How does a binder cover a patch of methionines while satisfying the charged side chains around it? That is the problem posed by this site on toxin Y4kP from Terasakiella, where helix and loop mix greasy sulfur-bearing groups with acids and bases. All structures and binding outcomes here come from computational prediction, and none from an assay.

Target: MQIIWLSSAQNDLRLIRDYIFTENPQAAKKVALRLLDKTKMLADMPEMGRSGRVNGTKELVFQDIPFIVVYQLTTEHIEVLRILHTSQKWPDEF

Starting nanobody: QVQLQESGGGLVQAGGSLRLSCAASGNTRGLNVMGWYRQAPGKEREFVAAIDRSGTTNYADSVKGRFTISRDNAKNTVYLQMNSLKPEDTAVYYCASGGRKYWGQGTQVTVSS

Numbering runs sequentially along each chain, without an antibody scheme. The starting design, the first incumbent, rests Val33, Tyr37, Phe47 and Ala50 against the target's Met45. Its Asn58 hydrogen-bonds to target Lys38, and its Arg100 forms a salt bridge with target Glu47.

The first step, N32L in CDR1, is predicted to be deleterious. Asn32 makes a hydrogen bond involving backbone with the target's Asp44, whereas the leucine variant cannot be docked reliably. A greasy side chain may be poorly suited to this acidic neighbour.

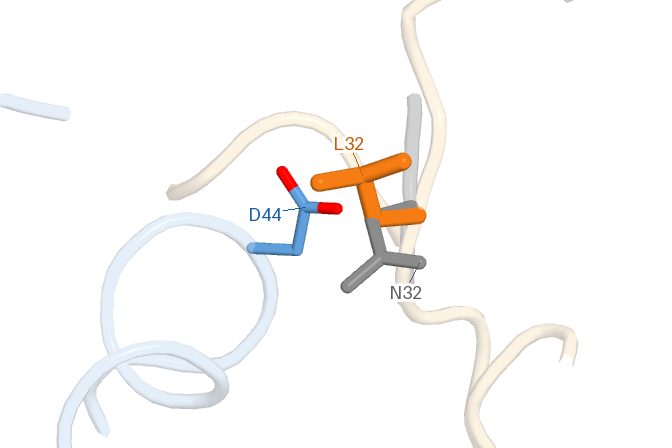
N32L beside Asp44, with the old side chain gray, the new one orange and target residues blue. Only one of the repeated predictions is pictured each time, with dashes for its possible hydrogen bonds; the description keeps to bonds found in a majority of the models.

G98L+G99L, in CDR3, scores far below the incumbent. Both glycines lie by the target's Ala43 and Asp44, with Gly99 bonding to them backbone to backbone. The variant's placement is uncertain. Leucines plausibly obstruct so close an approach, though neither edit is tested alone.

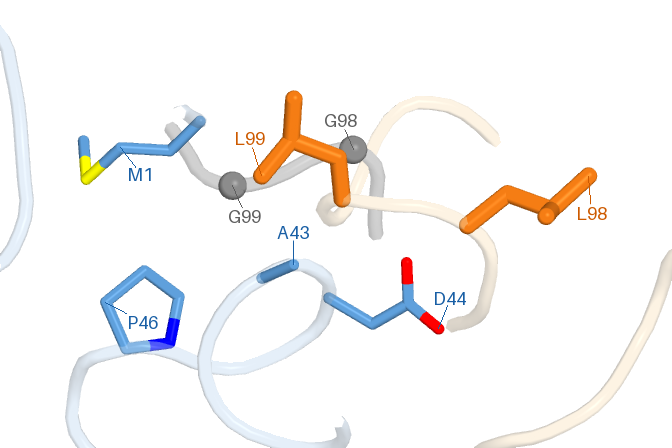
G98L+G99L with target Met1, Ala43, Asp44 and Pro46.

With N32Q+G35S, in CDR1, the nanobody is predicted to bind much more weakly. The edits lengthen the amide near target Asp44 and add a side chain where Gly35 grazes target Met45. No dependable binding geometry emerges, and either edit could be responsible.

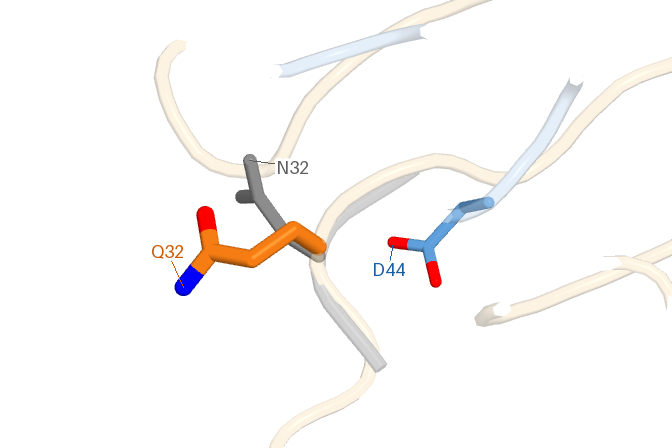
N32Q near target Asp44, with the variant laid onto the earlier pose.

S97D, in CDR3, scores below the incumbent. Ser97 only brushes the target's Asp44 and Met45, and the variant has no trustworthy placement. A carboxylate here would probably face both like-charge repulsion and a nonpolar neighbour.

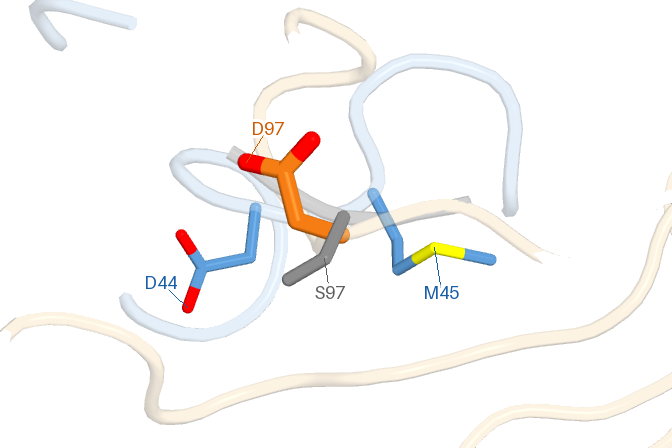
S97D near target Asp44 and Met45, laid onto the earlier pose.

D52S, in CDR2, is predicted to be beneficial and becomes the incumbent. Asp52 has no persistent partner, while Ser52 lightly touches target Met41, and the binder's Thr56 gains a hydrogen bond to target Asp37. Removing a negative charge may let the loop settle nearer that acid.

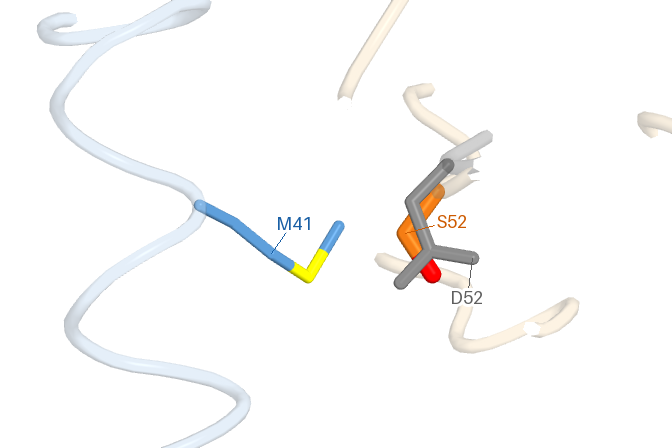
D52S beside target Met41.

G35D+G99D is predicted to be strongly deleterious. It puts acids where the binder's glycines meet target Met45, Ala43 and Asp44, and the complex is no longer modelled with confidence. Charge burial at 35 and repulsion at 99 are both plausible causes.

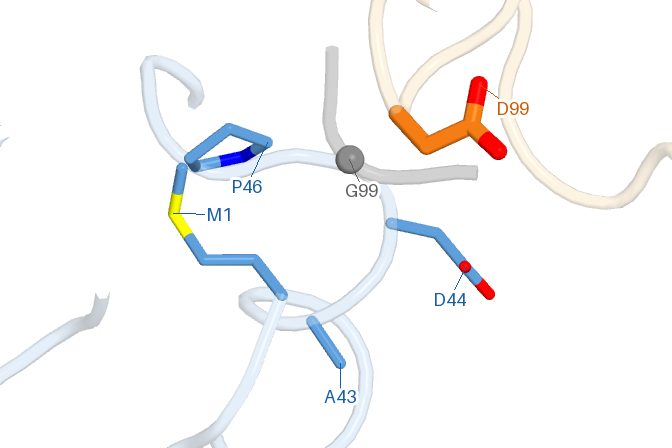
G99D with target Met1, Ala43, Asp44 and Pro46.

Next, A50V in CDR2 scores below the incumbent. Ala50 touches target Met45, and valine extends this contact to Met41 and Met48. However, the binder's Asn32 and Val33 lose their backbone-mediated bonds to Asp44, and its Phe47 leaves Met45. Although binder Arg100 gains contact with Pro46 and Glu47, the extra bulk seems to unsettle the fit.

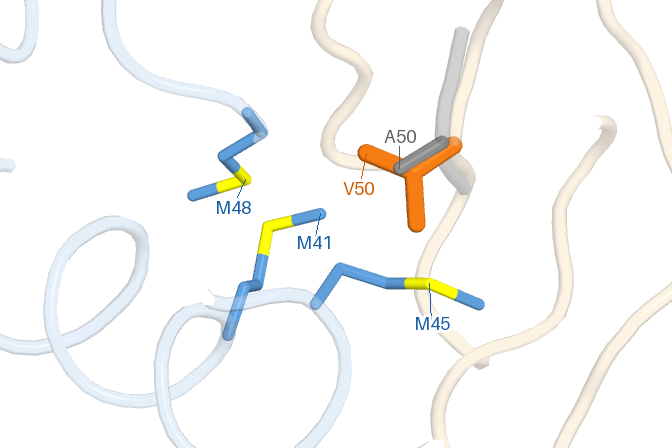
A50V among target Met41, Met45 and Met48.

For G35W, the prediction is much weaker binding. The largest side chain replaces a glycine that skims target Met45, and no convincing complex results. There is probably little room here, which would also fit the earlier pairs containing serine and aspartate at 35.

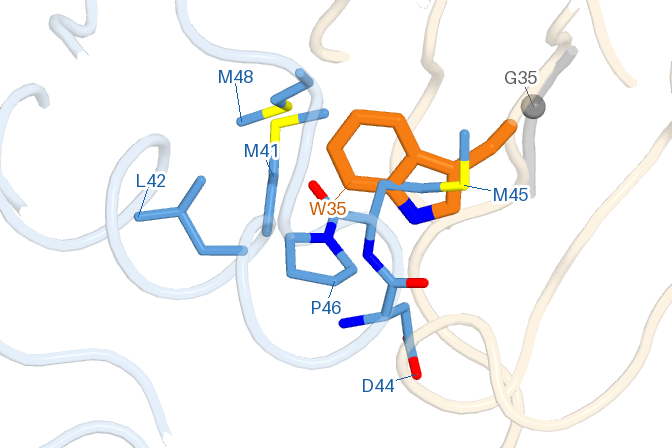
G35W laid onto the earlier pose, with target Met41, Leu42, Asp44, Met45, Pro46 and Met48.

G99S scores above the incumbent and is carried forward. Serine trades glycine's backbone bonds with target Ala43 and Asp44 for a hydrogen bond to Asp44, a natural partner for a small hydroxyl. In CDR2, Thr56 now leans on target Lys38 and Thr57 gains a backbone-mediated bond to it, while binder Arg100 reaches target Pro46. The binder's Asn32 and Val33 give up their bonds to Asp44, and Ala50 loosens from Met45. Similar losses accompany A50V, so they alone apparently do not decide the outcome.

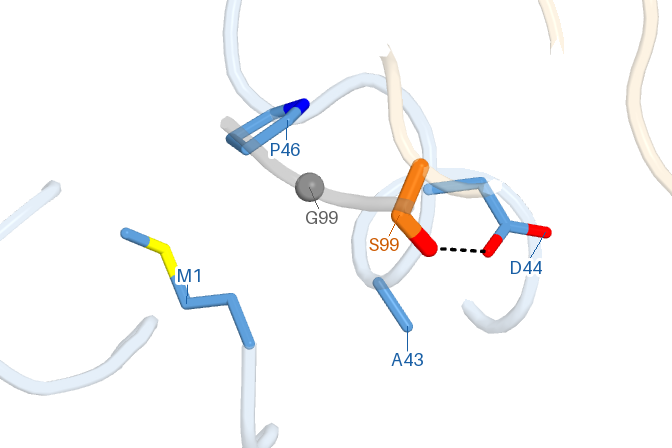
G99S with target Met1, Ala43, Asp44 and Pro46.

T56N+S99R is predicted to bind more weakly. Arg99 forms a salt bridge with target Asp44 in place of serine's hydrogen bond. Meanwhile Asn56 only grazes target Asp37 and Met41, where threonine sits firmly against Lys38 and Met41. The lost packing may outweigh the charge pair, but the edits cannot be judged separately.

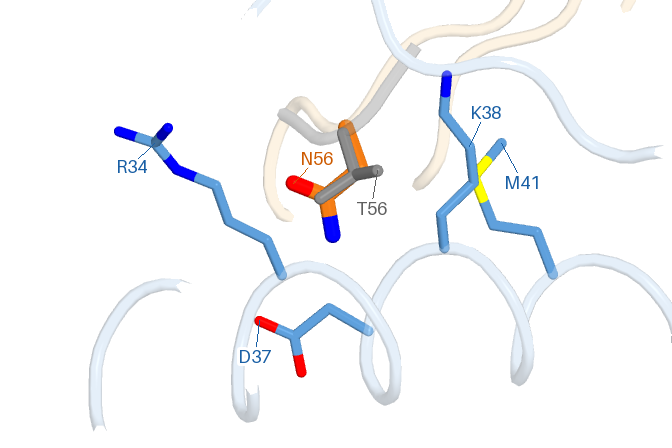
T56N with target Arg34, Asp37, Lys38 and Met41.

T57S+R100L is predicted to be roughly neutral, and the incumbent stays. Ser57 keeps the backbone-mediated bond to target Lys38. Leu100 exchanges arginine's Glu47 salt bridge and Pro46 contact for contact with target Met45, and the binder's Tyr37 also lets go of Glu47. New hydrophobic contact may roughly compensate for the polar losses.

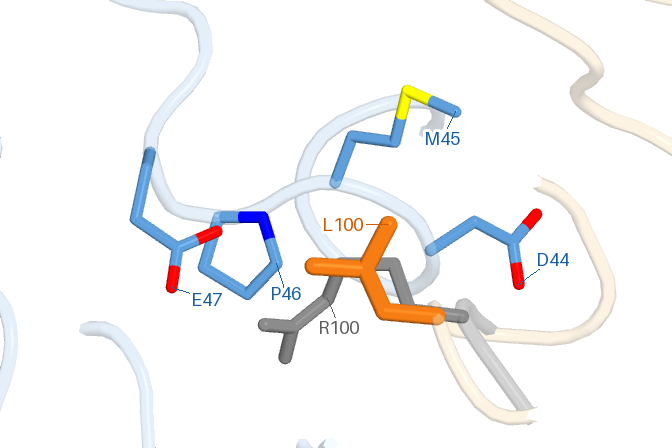
R100L with target Asp44, Met45, Pro46 and Glu47.

S52N+S54N, in CDR2, is predicted to bind more tightly, and both edits enter the incumbent. Asn52 preserves serine's contact with target Met41 and adds a hydrogen bond to Asp37. Asn54 bonds to the same acid, whereas Ser54 has no lasting contact. Neutral amide donors suit a carboxylate, and together they appear to outweigh a lost salt bridge between binder Asp61 and target Arg50.

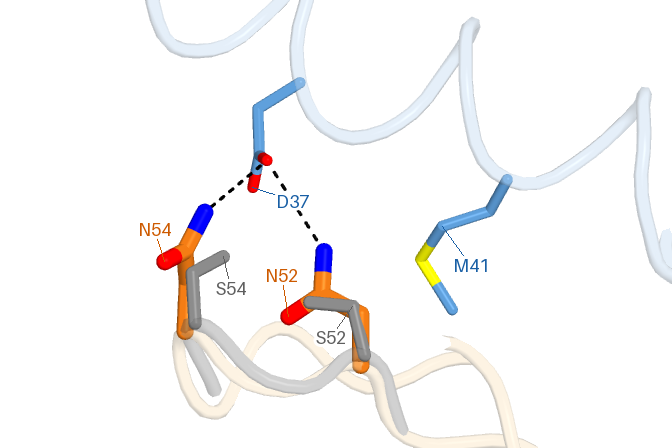
S52N+S54N with target Asp37 and Met41.

M34K+A50G scores below the incumbent. Before and after, binder position 34 skims target Met45 and position 50 skims Met41 and Met45, so the contacts do not explain the drop. Residue 34 usually points into a nanobody's core, where lysine could be destabilizing.

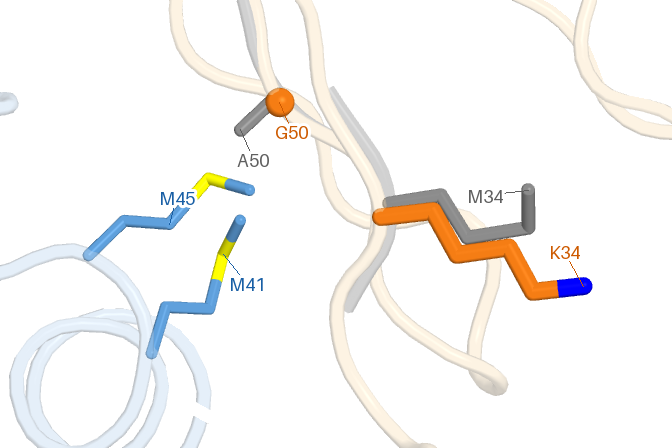
M34K+A50G near target Met41 and Met45.

V33L, in CDR1, is predicted to be strongly deleterious. Leucine meets the same target residues as valine, Met41, Asp44 and Met45, but the binder's Asn52 loses its contact with Met41. The longer side chain may displace CDR2, though the contact change is small for so large a fall.

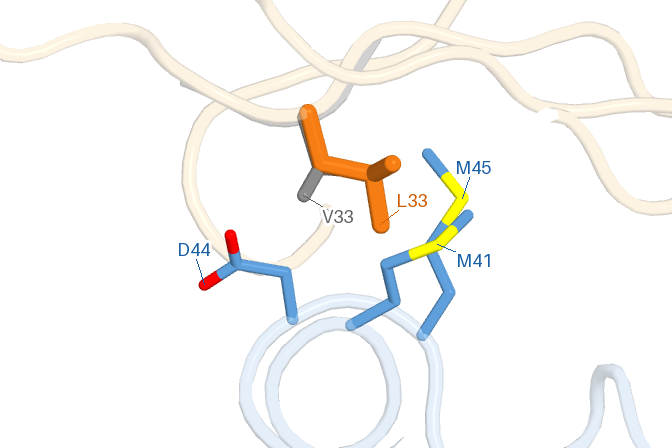
V33L against target Met41, Asp44 and Met45.

G35L+N52Y scores far below the incumbent. It adds bulk beside target Met45 and removes the amide that bonds to target Asp37 and touches Met41. The variant cannot be placed with any certainty. Crowding at 35 would echo G35W, but the tyrosine may contribute too.

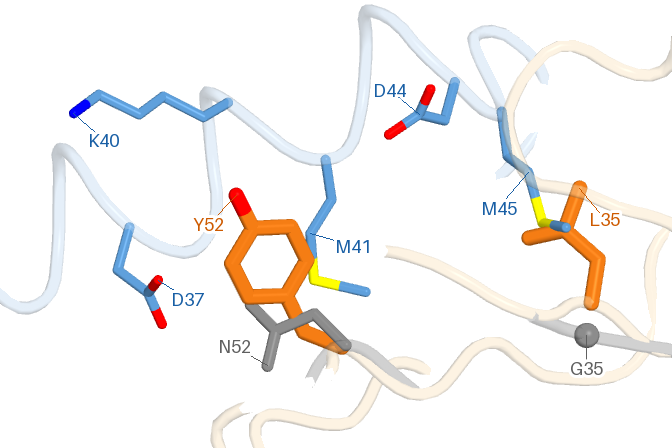
G35L+N52Y laid onto the earlier pose, with target Asp37, Lys40, Met41, Asp44 and Met45.

T56Y is predicted to weaken binding greatly. Thr56 hydrogen-bonds to target Asp37 while nestling against Lys38 and Met41, whereas tyrosine merely lies against Asp37. Threonine's compact pairing of hydroxyl and methyl seems to suit this mixed surface, consistent with the looser contacts of Asn56.

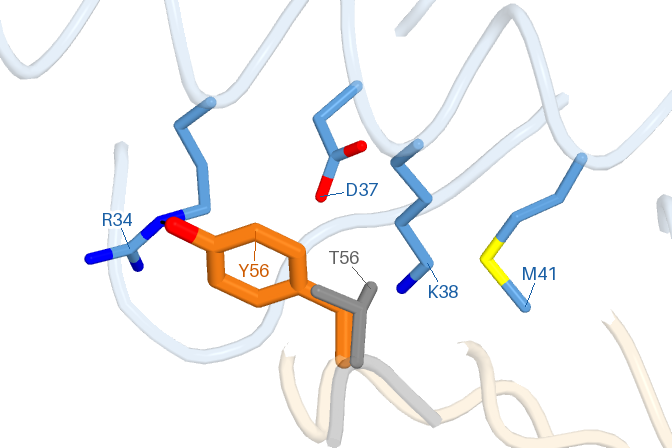
T56Y with target Arg34, Asp37, Lys38 and Met41.

The best design overall carries D52N+S54N+G99S relative to the start. It scores far above the starting nanobody, although its predicted interface is only moderately confident.

Final nanobody: QVQLQESGGGLVQAGGSLRLSCAASGNTRGLNVMGWYRQAPGKEREFVAAINRNGTTNYADSVKGRFTISRDNAKNTVYLQMNSLKPEDTAVYYCASGSRKYWGQGTQVTVSS

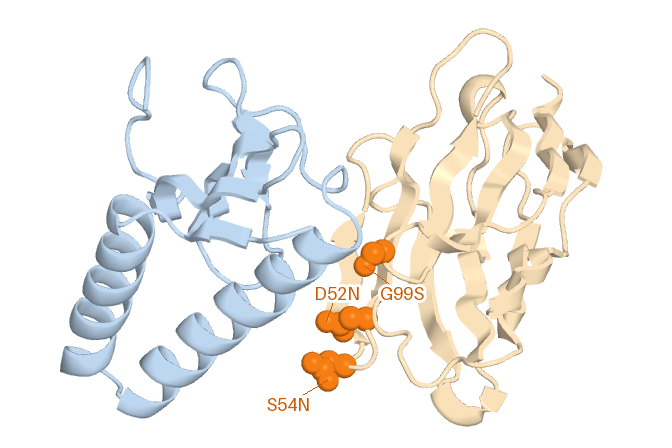
The final complex, with the target pale blue, the binder pale orange and side chains that differ from the start as orange spheres.

For this target, the predictions favor a close hydrophobic fit over the methionines, bordered by compact, neutral hydrogen-bond donors. The binder's Val33, Tyr37 and Phe47 cover the target's Met41, Met45 and Met48, with valine strongly preferred to leucine at 33. Binder Asn52, Asn54 and Thr56 converge on target Asp37, Thr57 and Asn58 hold target Lys38, and Ser99 answers target Asp44. Binder Arg100 pairs with target Glu47, though a variant with leucine there and serine at 57 fares about as well.

The predictions also favor keeping the binder's Gly35, Ala50 and Asn32. They argue against acids at 52 and 97, near the target's own carboxylates, and against added bulk at 33, 35, 50 and 56, even where a larger side chain touches more of the target.